Mutating a nanobody against a CopG domain protein

The target was a ribbon-helix-helix CopG domain-containing protein from Bacillales.

Target sequence: MELAVISMKNHVENQEISRQIRDYHKKKGQPLAIRFSEELTHILLEAPCLYIPDPSMLNKDISISGTVRVYADHAEIYPQKTGSTIHLFLDSELIDELEQIRARVKNKTQDEVISELLMRGLRSYHSERKDSR

Starting nanobody, numbered sequentially rather than by an antibody scheme: QVQLQESGGGLVQPGGSLRLSCAASGDISSIDFVGWYRQSPGKQRELVATIIDDDLKGHVYSVKGRFTISRENAKNAWYLQMNSLKPEDTGVYYCHALPSGRKSSWGQGTQVTVSS

Modelled complex:
């Protein structure tokens, strides 16, 4: 499971920040792991998504491993993606087919639909190579 | 509101041992994050040991080697066993609880002095 991580020096101000984040996660019913570095020099907060009740808590002295989304009254940190972006030209016929699929699935973005179709295609490709020996 | 009372501090020679106790009273439900902090003269208060229980399992963190934190849930108490004490361990030791809700609770502190 990929995790978003923040790391901060272990002093009183940051201890209060970690407590507030932990309480916020509890109110939302979302998982959070609080860990300490060796020698207790740093506090580590880890979660599939980190929910930050006040965006100003994310000051320059906090190390973030993840993608930050800032909203007016809170922030969210998602695991950092590994991978790359590719750019493809797709004929209008294929675009129309993708949009028809997206219109019928619930709560999925175009990227999610494309990723799912790619995974199905890869699975099919591997099965064909297996069968052909 | 949780009230915390430390005990067990004192004067000890280098190499000696002390056991600090923290007793919790008041609204003691849902104390899932407990710890010990130390403040040496001229320095910021620093975490020395903690037990984090975010999922009913205790996770124990302490300064490696010499200090051990433990918790007795039946007594609503936690302890800091300090062995092989050194002069640099001198300071005020505070117990700390992070109860359900938004405010932490601190004890008033107990003095530990390590001196020849």
């Amino acid at each position: 499971m990929e995790l978003a991580v923040i790391s901060m020096k272990n002093h009183v101000e940051n201890q209060e920040i970690s407590r507030q984040i932990r309480d916020y996660h509890k109110k939302k019913g979302q998982p959070l792991a609080i860990r300490f570095s060796e020698e207790l020099t740093h506090i580590l907060l880890e979660a599939p998504c980190l929910y930050i009740p006040d965006p100003s808590m994310l000051n320059k002295d906090i190390s973030i491993s993840g993608t930050v989304r800032v909203y007016a009254d809170h922030a969210e940190i998602y695991p950092q993606k590994t991978g790359s972006t590719i750019h493809l030209f797709l004929d209008s016929e294929l675009i129309d087919e993708l949009e028809q699929i997206r219109a019928r699935v619930k709560n999925k973005t175009q990227d999610e639909v494309i990723s799912e179709l790619l995974m199905r295609g890869l699975r099919s490709y591997h099965s064909e190579r297996k069968d052909s020996r | 509101q949780v009230q915390l009372q430390e005990s067990g501090g004192g004067l000890v020679q280098p190499g000696g041992s002390l056991r600090l106790s923290c007793a919790a009273s008041g609204d003691i439900s849902s104390i899932d994050f407990v710890g010990w902090y130390r403040q040496s003269p001229g320095k910021q208060r620093e975490l020395v040991a903690t037990i984090i229980d975010d999922d009913l399992k205790g996770h124990v963190y302490s300064v490696k080697g010499r200090f051990t934190i433990s918790r007795e849930n039946a007594k609503n108490a936690w302890y800091l066993q300090m062995n092989s004490l050194k002069p640099e361990d001198t300071g005020v030791y505070y117990c700390h609880a992070l109860p359900s809700g938004r405010k932490s609770s601190w004890g008033q502190g107990t003095q530990v002095t390590v001196s020849s």

All structures and changes in binding described here were computed, not measured.

The first design made D32F+I52F+S100T, one mutation in each CDR. The starting nanobody had no reliable placement on the target, so the old residues had no contacts to assign. For this variant, binding probably improved greatly, and it became the baseline. Binder F32 lay against target R19 and R22, F52 against target strand residues I34 and F36, and T100 hydrogen-bonded to target R22 while touching K26. Aromatic rings plausibly suited both the arginine stems and the greasy strand, though no mutation was tested alone.

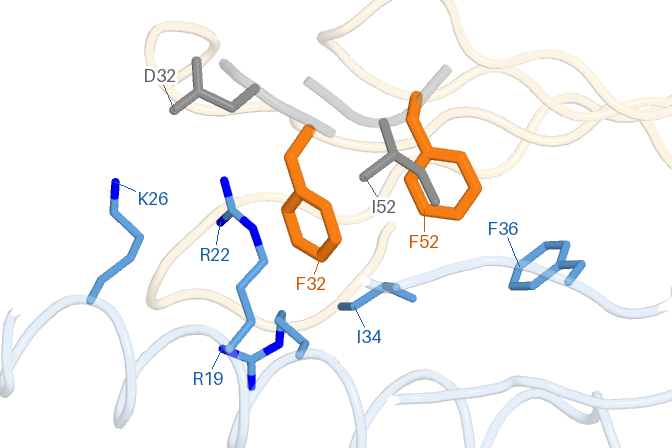
D32F and I52F, with old side chains in gray, new ones in orange and target R19, R22, K26, I34 and F36 in blue. Throughout, dashed lines are the polar contacts of just the one model drawn; the text counts only contacts that most of the models share.

Next came F52Y+G58R+P99Y. Binder F52 had covered target I34 and F36, while G58 grazed target L40 and P99 target R19. Modeling suggested that the binder lost much of its affinity. No dependable pose remained, perhaps because a hydroxyl and an arginine fitted poorly against the nonpolar patch.

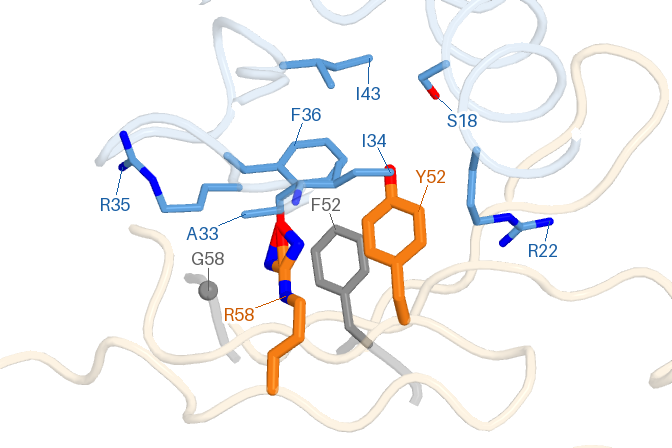
F52Y and G58R near target S18, R22, I34, F36 and I43.

P99T+G101L changed two CDR3 residues: P99, which brushed target R19, and G101, whose backbone hydrogen-bonded to target D23. This binder was predicted to stick worse than the baseline. T99 just reached target E16, L101 found no steady partner, and the pose shifted, parting binder F32 from target R22. Replacing a proline and a glycine may have reshaped the loop.

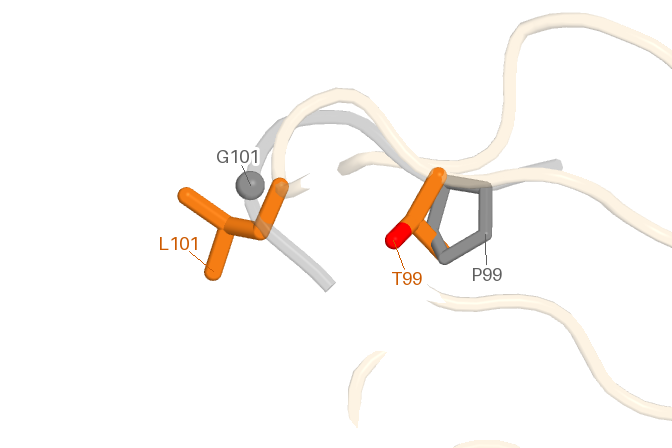
G101L and P99T, with the old binder laid onto the new pose.

In F32H+P99M+K103R, the old F32 had rested on target R19 and R22, with P99 skimming target R19 and K103 target E16 and R19. Binding probably deteriorated. H32 kept only target R19, M99 grazed target E16, and R103 held no contact. The pose moved and binder L47 and F52 both left target F36, which may explain the loss.

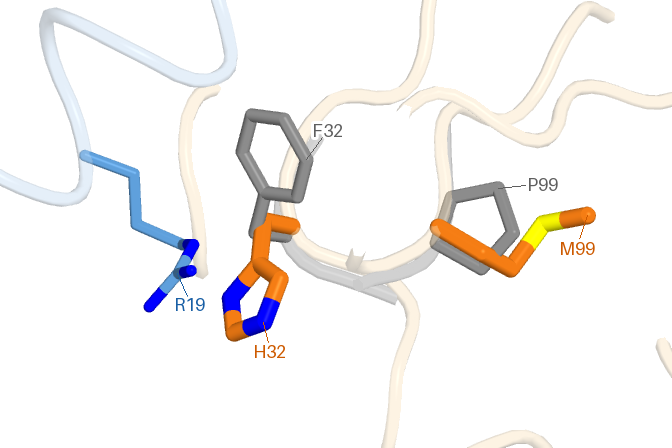
F32H and P99M beside target R19, with the old binder laid onto the new pose.

L56I+S104E replaced a CDR2 leucine that brushed target R35 and a CDR3 serine hydrogen-bonded to target E16. Modeling suggested a gain in affinity, and both mutations joined the baseline. I56 settled on target I34 and F36, and E104 on target V12. The pose shifted, bringing binder F32 and F33 onto target Q15. Better coverage of the strand may have outweighed the lost hydrogen bonds.

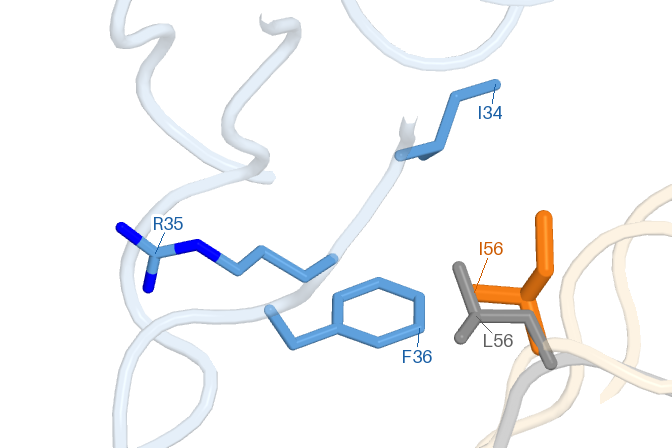
L56I beside target I34, R35 and F36, with the old binder laid onto the new pose.

G58F+G101D removed two binder glycines, the first lightly touching target F36 and L40, the second now bonded through its backbone to target E16. The variant was expected to stick far worse than the baseline. It could not be placed reliably, and either site may have needed glycine's small size or flexibility.

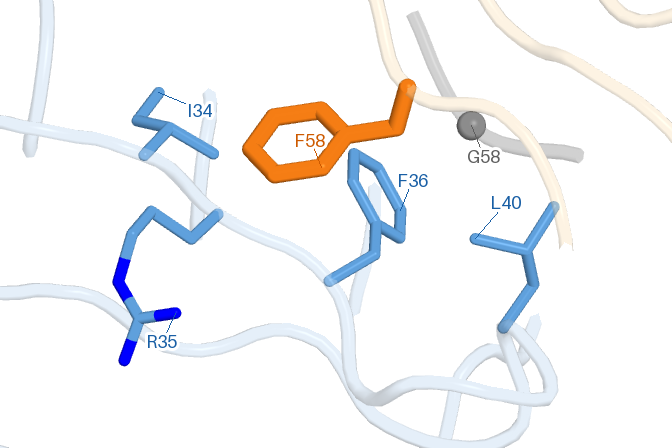
G58F near target I34, R35, F36 and L40.

D53V+I56V+G58L altered CDR2, where D53 formed a salt bridge with target R22, I56 covered target I34 and F36, and G58 skimmed target F36 and L40. Binding probably deteriorated sharply. There was no trustworthy pose to inspect, but lost charge pairing, thinner packing and crowding were all possible causes.

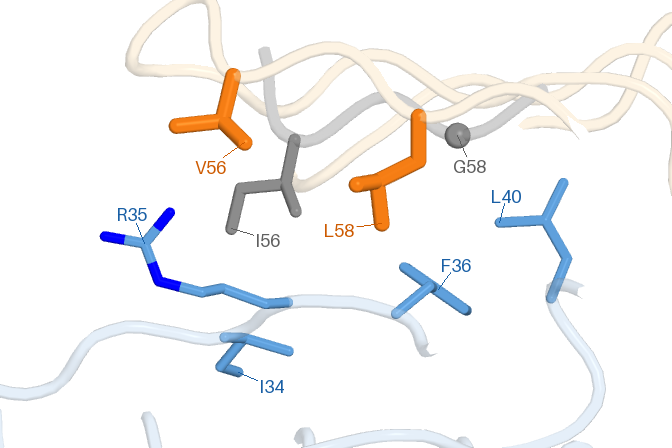
G58L and I56V near target I34, R35, F36 and L40.

D53W+G58F put aromatics in place of the aspartate paired with target R22 and the glycine beside target F36 and L40. Modeling suggested a large loss of affinity, with no convincing pose. Every design that enlarged binder position 58 had fared this way, hinting at little room there, although each carried other mutations.

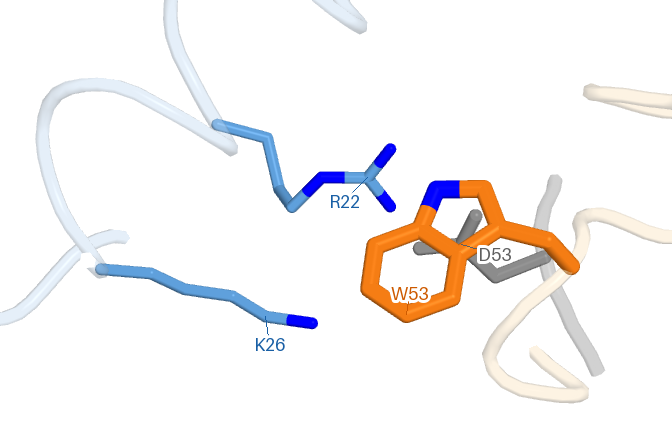
D53W near target R22 and K26, with the variant laid onto the earlier design's pose.

H96T+L98N changed binder H96, which grazed target Q15, and L98, which leaned on target V12 and Q15. This binder was predicted to hold less well than the baseline. T96 made no steady contact, while N98 hydrogen-bonded to target Q15 and the V12 backbone. Those bonds perhaps failed to repay the cost of stripping water from an amide and giving up leucine's packing.

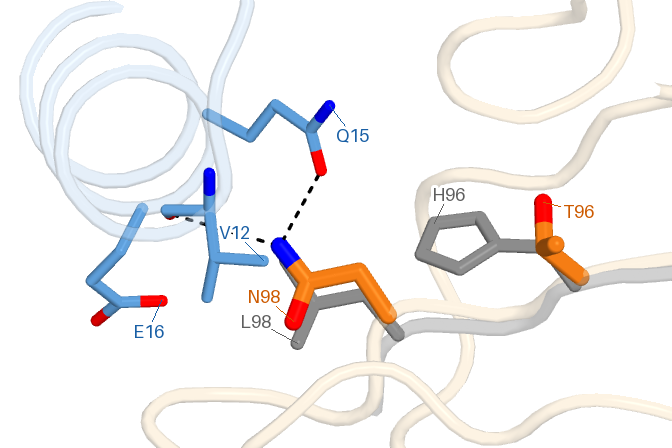
L98N and H96T near target V12, Q15 and E16.

Before F32E+I56L+K57V, binder F32 lay on target Q15 and R19, I56 on target I34 and F36, and K57 at the edge of target F36. Binding probably became much weaker. E32 touched target R19 and formed a salt bridge with R22, L56 spanned target I34 through F36, and V57 stayed marginal. Binder F52 lost target F36. The new charge pair apparently could not offset the lost aromatic packing.

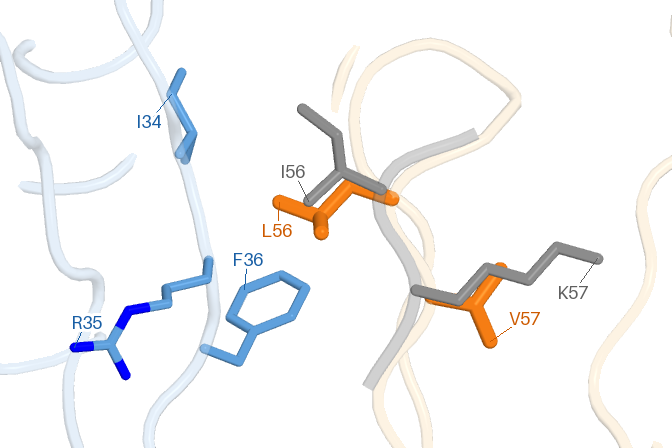
I56L and K57V beside target I34, R35 and F36.

F33A+D53N removed a ring that touched target Q15 and F36, along with the charge facing target R22. Modeling suggested that affinity fell. A33 hardly reached target Q15, N53 met target R22 without a salt bridge, and binder F52 changed partners. Either the smaller side chain or the missing charge could have been responsible.

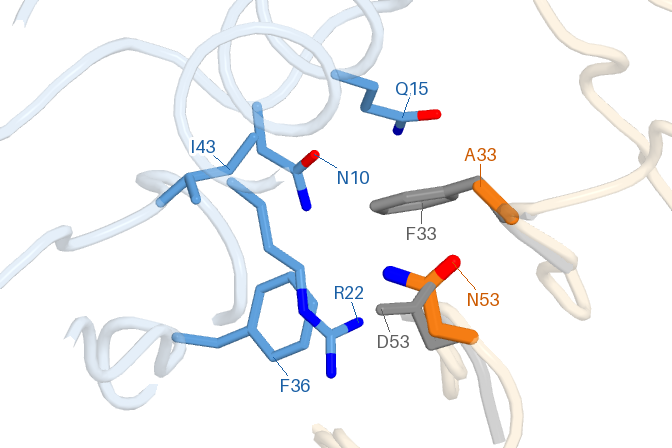
F33A and D53N near target N10, Q15, R22, F36 and I43.

K57Q+L98E+G101P changed the lysine brushing target F36, the leucine on target V12 and Q15, and the glycine bonded to target E16. The binder was predicted to stick far worse than the baseline and had no reliable pose. E98 may have been repelled by target E16, and proline may have constrained the loop unfavorably.

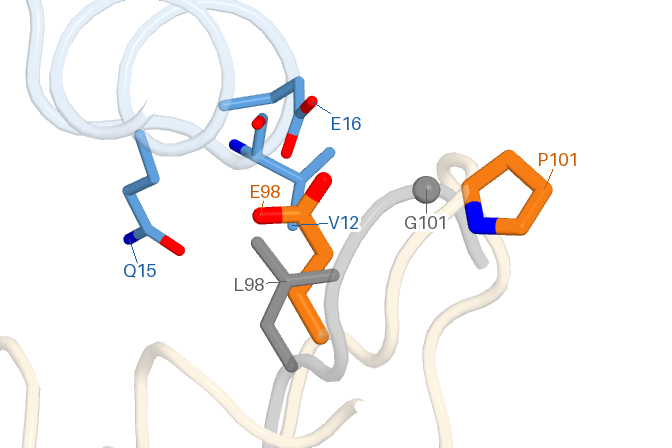
L98E and G101P near target V12, Q15 and E16.

In F33N+H59W, the old F33 had contacted target Q15 and F36, and H59 had skimmed target E38 and L40. Binding probably deteriorated. N33 hydrogen-bonded to target Q15, W59 only grazed target L40, and binder T50 picked up that leucine. As at position 98, a polar contact seemed a poor substitute for nonpolar packing.

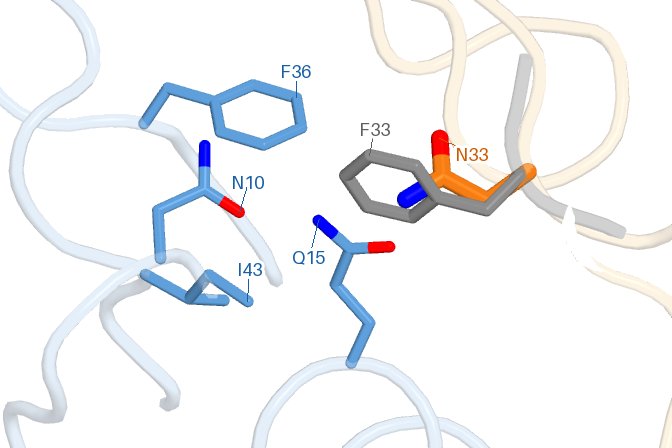
F33N near target N10, Q15, F36 and I43.

F32L+H59S+E104Q replaced the ring on target Q15 and R19, the histidine near target E38 and L40, and the glutamate on target V12. Modeling suggested a steep drop in affinity. No dependable contacts remained to explain it, though all the designs replacing binder F32 had lost ground.

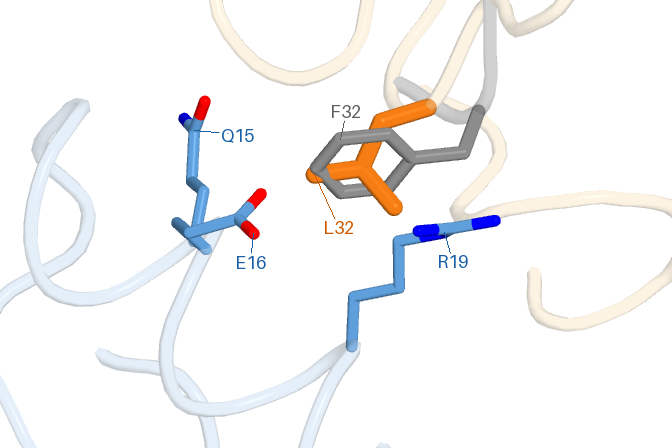
F32L beside target Q15, E16 and R19.

F33L+G101S exchanged the ring on target Q15 and F36 and the glycine bonded to target E16. This binder was expected to stick about as well as the baseline, which stayed in place. L33 kept target Q15, and S101 had no steady contact. Binder D54 gained a salt bridge to target R22, and Y61 a backbone hydrogen bond to target E38, while F52 left target S18, R19 and I34. Gains and losses may have cancelled.

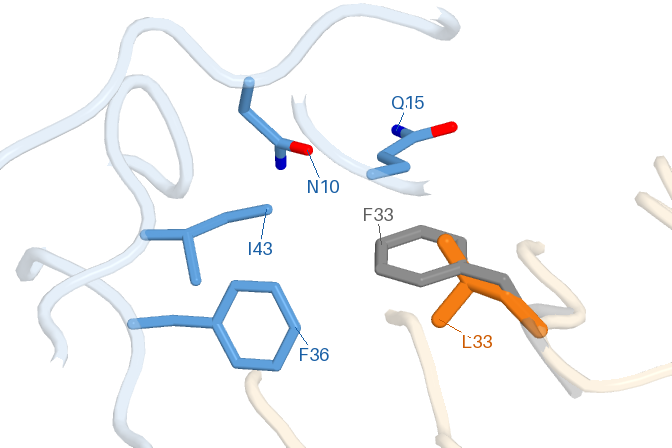
F33L near target N10, Q15, F36 and I43.

F33L+P99L combined the same change to the ring on target Q15 and F36 with replacement of a proline that now had no steady contact. Binding probably improved, and both mutations were kept. L33 again touched target Q15, the changes at binder F52, D54 and Y61 recurred, and L99 just brushed target E16. The advantage over F33L+G101S presumably came from L99, from retaining G101, or both, but so light a contact explained little.

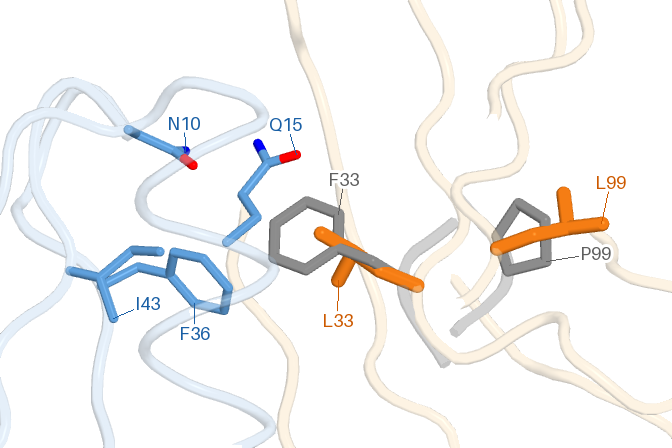
F33L and P99L, shown with target N10, Q15, F36 and I43.

That design was the best overall, with far better predicted binding than the start and a confidently modeled interface. It carried D32F+F33L+I52F+L56I+P99L+S100T+S104E.

Final sequence: QVQLQESGGGLVQPGGSLRLSCAASGDISSIFLVGWYRQSPGKQRELVATIFDDDIKGHVYSVKGRFTISRENAKNAWYLQMNSLKPEDTGVYYCHALLTGRKESWGQGTQVTVSS

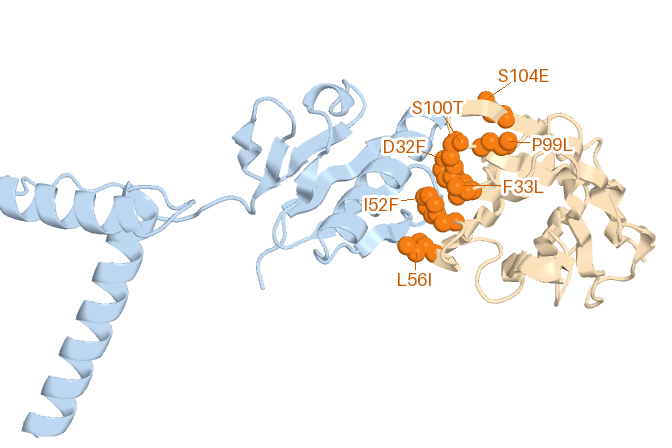
The final complex, with the target in pale blue, the binder in pale orange and side chains that differ from the start as orange spheres.

Overall, the predictions favored nonpolar coverage of two target surfaces. On the strand, binder F52 and I56 covered target F36 and I34, with framework L47, V60 and Y61 holding the adjoining target loop from E38 to L40. On the helix, they favored phenylalanine at binder 32 against target Q15, E16 and R19, and leucines at 33 and 98 around target Q15. Binder T100 added packing on target R19, R102 and E104 on target V12, and the acidic D53 and D54 paired with target R22.

Since mutations always came in groups, the cautions were tentative. The predictions favored keeping glycine at binder 58 and 101, and disfavored replacing F32, removing the charge at 53, or trading hydrophobic side chains at 33 and 98 for polar ones, even when new hydrogen bonds formed.